# Tuning a minibinder against a DUF1349 protein

We begin with a 63-residue minibinder that lays two of its strands along strands of its target, a DUF1349 domain-containing protein from Mangrovibacillus cuniculi. The structures and binding effects here, however plausible, are computed rather than measured.

The target: MNTPKSWSIDENTKQLVIKPEDETDYWQRTHYDFQHDNGHFLFQEQHGPFQLKTKVHLHPLHQYDQAGLYIRFDADNWVKASIEFMTEGENKLGAVVTKQGFSDWSTQPIGDDVTSISFRLSYIDPVCYIDYSLDEINWYQIRIGHLPMVPKTVPKVGLYACSPIKAGFSAAFDYLEIHSISDDRTKVYG

The starting design: ERVTVSLVFLDGTRRVFERDVEDDDDGELARVELDIDGVIVTVIIRRDDDGNLVLIIRPRRRN

Predicted complex (target, then binder):
């Protein structure tokens, strides 16, 4: 079930709020030996090249609670970027590139005191560029990844949120920006 | 130039909203409101100084 039961505007903060359902995730195989394709995803169809940007505020409760940006060609070929909540140890800032049904997760530790974060995902076939910012001025690379365009698909791009274990998590987004961009890689890498 | 806007959740009913915009305009070109499963969002269609289209999706502001 991809449409969340709890989807609203917080009138005080002017944020788009998603509260994900139980046992929602995007993951294909690697390490965990399972496949999930039932996360919540608000999207626009967008021909590339493109760049996405958002700022998300996270109120996680359970292991792997996550929200951020998502680029999807199909169930087996996509990229997601988020902070994933860890009940033990530091949270994981990272991105998953899933290619041909196998997920590849980059992670780095990030402190529990980081409750809001901006993500920027750029796609110039066949490369995705994945960045974060804590102030929307200084941007830092999470990773780059190889993800070829899937023939006969139109990219779906936008906001996602998941509660892989249990509901109760709230994700609040200030905005979603979708930019058409040039194919000049020097403008998105360096 | 025709710009298509169709924000929807993955299993949701697709609604398409289209705007004609001038190729040589810049700045804010159009502003539309979409009802997405009971939540009204504002979509601002802009063109930057390089001629690139930008869609900005935000909660609707009440007047």
């Amino acid at each position: 079930m991809n449409t969340p039961k709890s989807w609203s505007i917080d009138e005080n903060t002017k944020q788009l709020v998603i509260k994900p359902e139980d046992e929602t995730d995007y993951w294909q195989r690697t390490h965990y030996d399972f496949q999930h394709d039932n996360g919540h995803f608000l999207f626009q169809e967008q021909h590339g090249p493109f760049q996405l940007k958002t700022k998300v505020h996270l109120h996680p409760l359970h292991q792997y609670d996550q929200a951020g940006l998502y680029i999807r060609f199909d169930a087996d070929n996509w990229v997601k970027a988020s902070i994933e909540f860890m009940t033990e140890g530091e949270n994981k800032l990272g991105a998953v590139v899933t290619k041909q049904g196998f997920s590849d997760w980059s992670t780095q530790p990030i402190g529990d005191d980081v409750t809001s974060i901006s993500f920027r995902l750029s796609y110039i076939d066949p490369v995705c560029y994945i960045d974060y910012s804590l102030d929307e001025i200084n941007w830092y690379q999470i990773r780059i990844g190889h993800l070829p365009m899937v023939p006969k698909t139109v990219p779906k791009v936008g906001l996602y949120a998941c509660s892989p274990i249990k509901a109760g998590f709230s994700a609040a987004f200030d905005y979603l920006e979708i930019h058409s961009i040039s194919d000049d890689r020097t403008k998105v890498y360096g | 130039e025709r710009v298509t806007v169709s924000l929807v959740f993955l299993d949701g009913t697709r609604r398409v909203f289209e705007r004609d915009v001038e190729d040589d305009d810049d700045g804010e070109l159009a502003r539309v409101e979409l009802d997405i499963d009971g939540v009204i969002v504002t979509v601002i269609i802009r063109r930057d100084d390089d001629g690139n289209l930008v869609l900005i999706i935000r909660p609707r502001r009440r007047n």

Binder strand 1 makes backbone hydrogen bonds to target F43 and Q44, while strand 5 pairs with target L176, I178 and S180. Binder F9, I36 and V39 gather around target W7. Each new design is built on the best so far, which we call the template.

## 1. V8T

Binder V8, in strand 1, pairs with the backbone of target F43 and rests against that residue. V8T is expected to raise affinity for the target, and it becomes our template.

Threonine keeps both contacts, while nearby binder S6 gains hydrogen bonds to target Q44 and E45. Threonine shares valine's strand-friendly branching, and its hydroxyl may suit this polar edge.

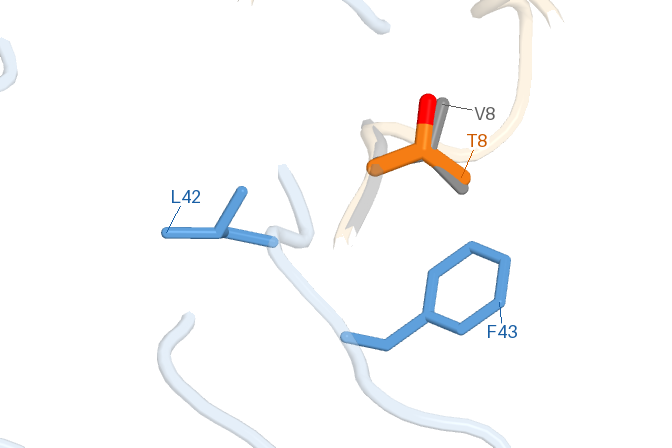
V8T beside target L42 and F43, with the old side chain gray, the new one orange and target residues blue. Only one of the repeated predictions is pictured each time, with dashes for its possible hydrogen bonds; the text follows the consensus of the predictions, so the two can differ.

## 2. I36E

In strand 3, binder I36 touches target W7 and L42, and its backbone hydrogen-bonds to W7. The I36E complex is predicted to hold together far less tightly than the template's.

Glutamate finds no lasting partner, probably because a charge fits this hydrophobic patch poorly. We keep isoleucine.

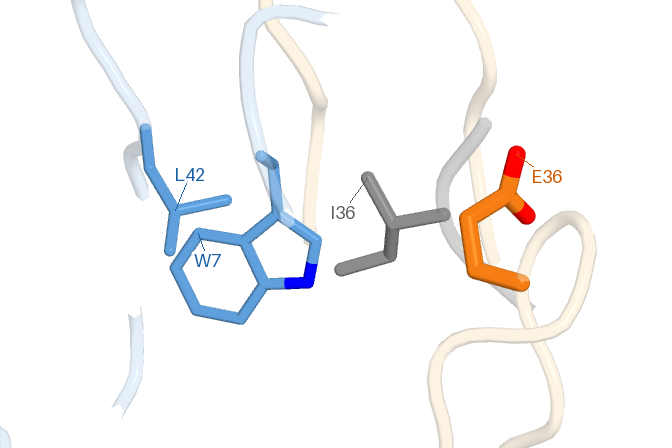
I36E with target W7 and L42.

## 3. L10V+I56G

Binder loop residue L10 touches target N2, F41, F43, R72 and K156; I56, in strand 5, meets target E177. The predicted effect of L10V+I56G on affinity is strongly detrimental, so neither stays.

Valine holds only F41, and glycine hardly reaches the target. Lost packing or a floppier strand could be responsible.

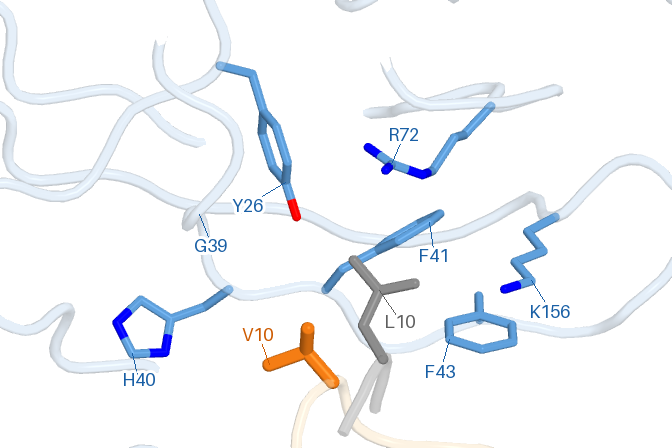
L10V with target residues including F41, F43, R72 and K156.

## 4. L53Y+P59L

In strand 5, binder L53 pairs with target S180, and P59 nestles against target I9, K14, Q15 and L16. We evaluate L53Y+P59L, and this binder is predicted to bind far more weakly than the template.

No reliable pose emerges, so we have no contacts to interpret. Either larger side chain might disrupt the fit, and we drop both.

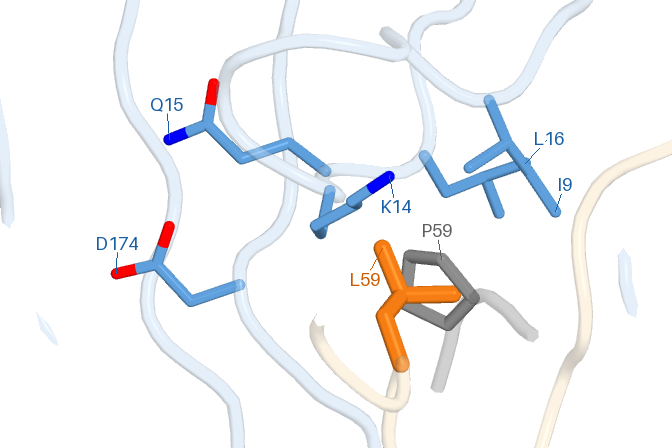
P59L with target I9, K14, Q15, L16 and D174.

## 5. I40V

Binder I40, in strand 4, only grazes target I9. With I40V in place, the binder is expected to bind about as before.

Valine's contact is just as faint, suggesting the missing methyl group does little. The template stands.

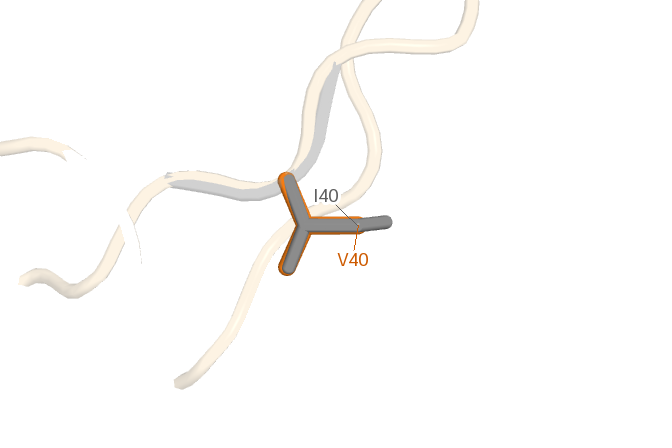
I40V, with no target residue near enough to draw.

## 6. L7R

Binder L7, in strand 1, lies against target L42, F43 and Q44. L7R is expected to lower affinity sharply.

Arginine instead hydrogen-bonds to target E45 and Q46, while binder T4 and S6 lose hydrogen bonds. The long, charged side chain seems to unseat the strand, so leucine stays.

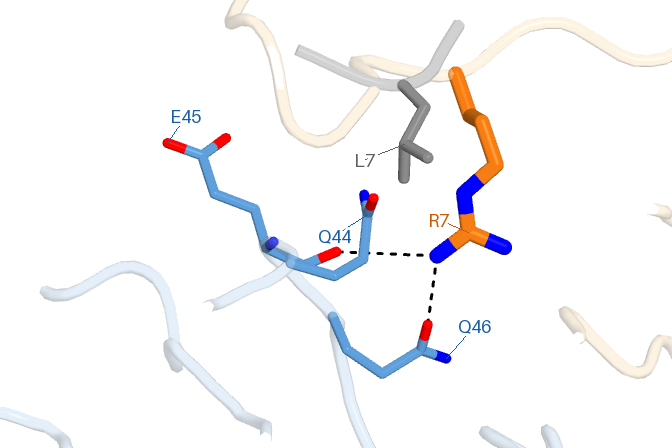
L7R near target Q44, E45 and Q46, with the old binder overlaid on the new pose.

## 7. S6N

Next door, binder S6 hydrogen-bonds to target Q44 and E45. The S6N complex is modelled as about as tight as the template's.

Asparagine keeps those bonds and engages E45 further, but binder R14 loses its packing there. The changes may cancel, and we retain serine.

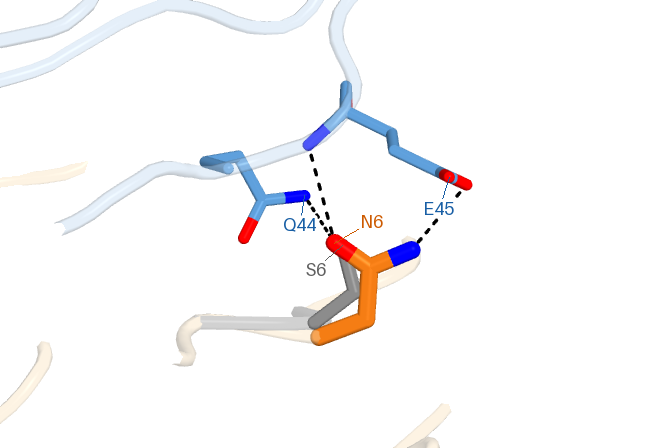
S6N with target Q44 and E45.

## 8. D11S+D37T

These binder loop aspartates both touch target T3; D11 also hydrogen-bonds to it and contacts target N2. For D11S+D37T, no real effect on affinity is expected.

Serine now hydrogen-bonds to target N2, and threonine to target W7. This looks like an even trade of polar contacts, and the template is unchanged.

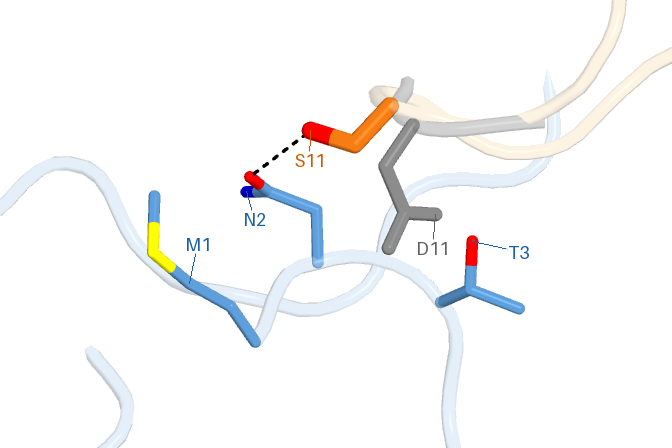
D11S with target M1, N2 and T3.

## 9. F9V

Binder F9, in strand 1, spans target T3, P4, W7, F41 and L42. We evaluate F9V, and predicted binding is weaker than the template's.

Valine reaches only W7 and L42. It probably leaves space that the ring fills, so phenylalanine stays.

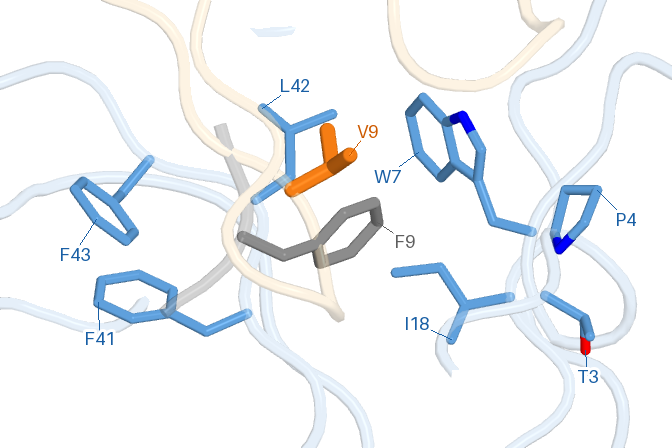
F9V with target residues including P4, W7, F41 and L42.

## 10. D37N+N52Y

Binder D37 touches target T3, while N52, in strand 5, meets target S180 and I181. Once D37N+N52Y is introduced, predicted binding is much as before.

Tyrosine extends to target S182, while asparagine only brushes target T3 and W7. The added surface may be worth little, or be offset. Neither mutation is kept from this design.

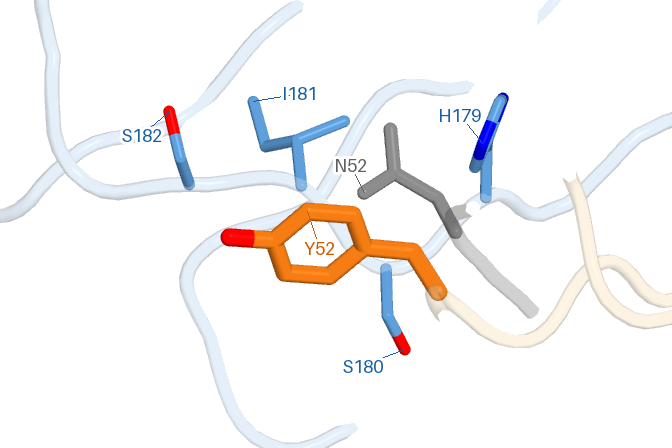
N52Y with target H179, S180, I181 and S182.

## 11. R14E+I36V

Binder R14, in strand 2, forms a salt bridge with target E45, and I36 sits on target W7 and L42. R14E+I36V is expected to lower affinity greatly, and we discard it.

Glutamate loses the bridge and may repel E45; valine retains only its packing against W7. Either loss could matter, and we cannot separate them.

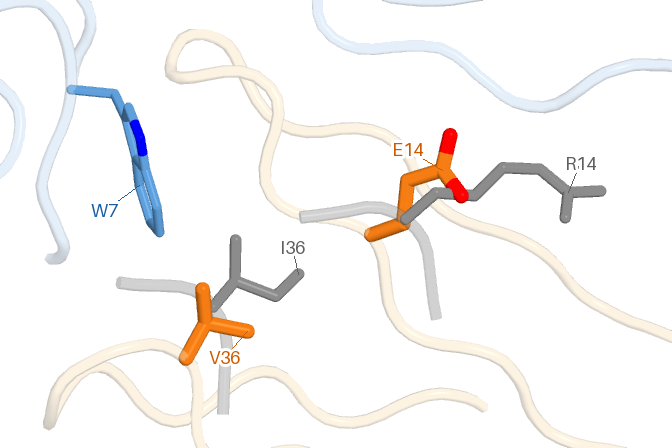
R14E+I36V with target W7, the old binder overlaid on the new pose.

## 12. R62D

Binder R62, in a loop, forms a salt bridge with target E11. The R62D complex is predicted to be about as tight as the template's.

The bridge disappears, and aspartate merely skims target K14. An ion pair so near the chain's end probably contributes little. We keep the template.

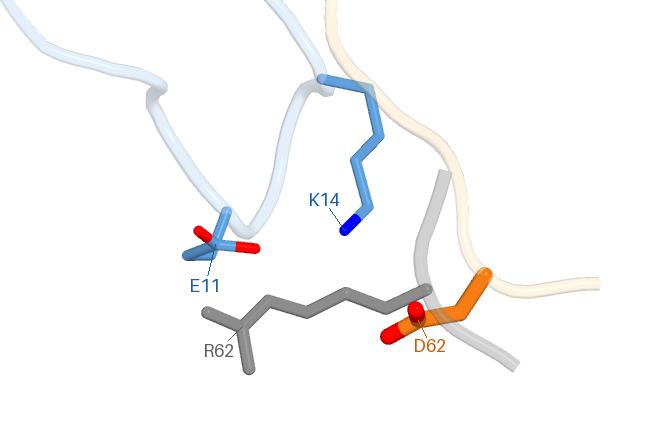
R62D with target E11 and K14.

## 13. V39G

Binder V39, in strand 4, covers target W7, S8 and I9. The expected effect of V39G on affinity is essentially none, so the template stays.

Glycine gives up nearly all that contact, but binder L10 now reaches target W7 and I18, which may compensate.

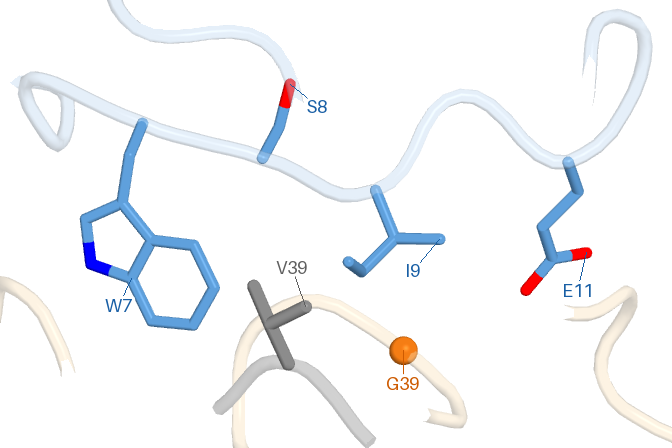
V39G with target W7, S8, I9 and E11.

## 14. V41L

Along the same strand, binder V41 touches target W7. We evaluate V41L, and it is predicted to bind about as strongly as the template.

Leucine contacts target L16 instead, while binder I36 loses its hydrogen bond to W7 and its contact with target L42. Gains and losses apparently balance, and valine remains.

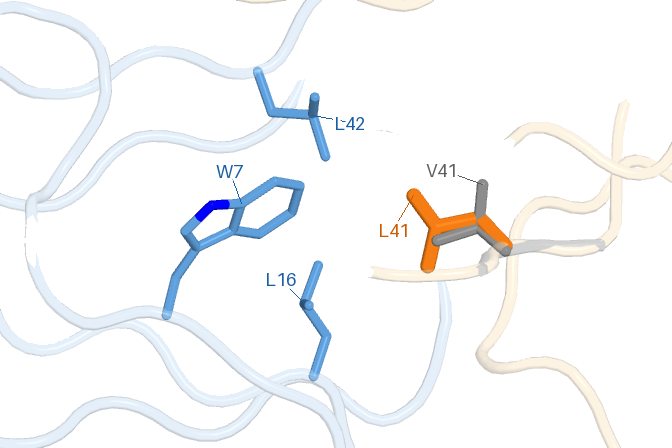
V41L with target W7, L16 and L42.

## 15. G12D+V39R

Binder G12, in strand 2, scarcely meets target T3, while V39 lies over target W7, S8 and I9. With G12D+V39R installed, the binder is predicted to bind far more loosely, so we keep neither.

Aspartate makes no stable contact. Arginine engages W7 but leaves S8 and I9. Since glycine is tolerated at binder position 39, lost packing alone seems an unlikely cause. Arginine's bulk or charge, or backbone strain from replacing G12, could be to blame.

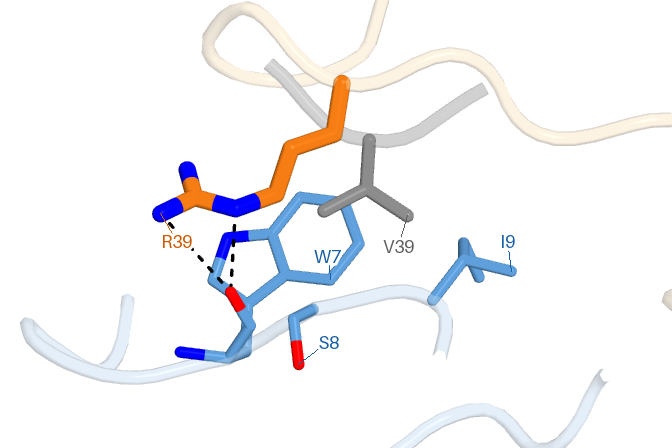
V39R with target W7, S8 and I9.

## 16. L10P+N52Y

Binder L10 contacts target N2, F41, F43, R72 and K156, and N52 rests on target S180 and I181. L10P+N52Y is expected to raise affinity, and we adopt both.

Proline settles against target W7, I18, H40, F41 and L42, and binder D11 gains a hydrogen bond to W7. Tyrosine again adds target S182. Proline may shape the loop to fit this largely hydrophobic patch. N52Y gives no predicted gain alongside D37N, but neither of the present mutations is tested alone, so the credit belongs to the pair.

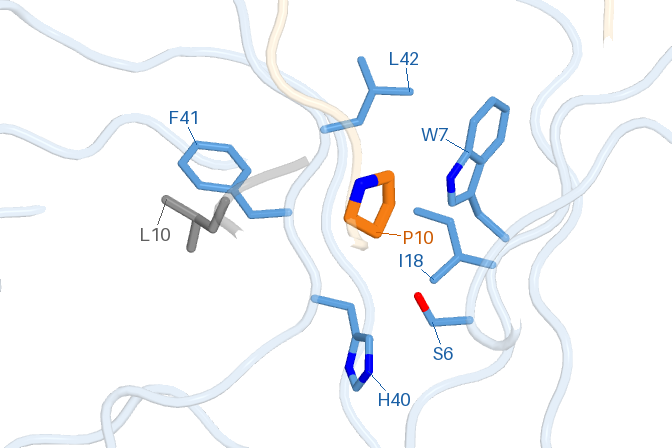
L10P with target S6, W7, I18, H40, F41 and L42, the old binder overlaid on the new pose.

## What this target wants

Our best design overall is V8T+L10P+N52Y, with a confidently modelled interface and better predicted binding than the start.

Its sequence: ERVTVSLTFPDGTRRVFERDVEDDDDGELARVELDIDGVIVTVIIRRDDDGYLVLIIRPRRRN

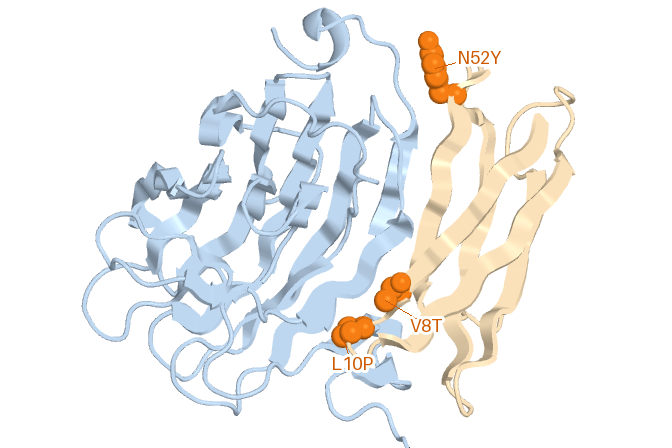
The final complex, with the target pale blue, the binder pale orange and the side chains of V8T+L10P+N52Y as orange spheres.

The predictions favor keeping two stretches of backbone pairing: binder S6 and T8 along target F43 to E45, and binder L53, L55 and I57 along target L176 to S180. They also favor hydrophobic cover around target W7 and L42, with the binder supplying leucine at 7, an aromatic ring at 9 and isoleucine at 36. Threonine is preferred to valine at 8, and proline at 10 does well together with tyrosine at 52.

The substitutions tried at binder positions 6, 11, 37, 40, 41 and 62 change predicted affinity little, as does glycine at 39. The clearest things to avoid are charge at 7 or 36 and a smaller side chain at 9. It also looks prudent to keep binder G12, R14, L53, I56 and P59, and to avoid valine at 10 and arginine at 39, although those warnings come only from paired mutations.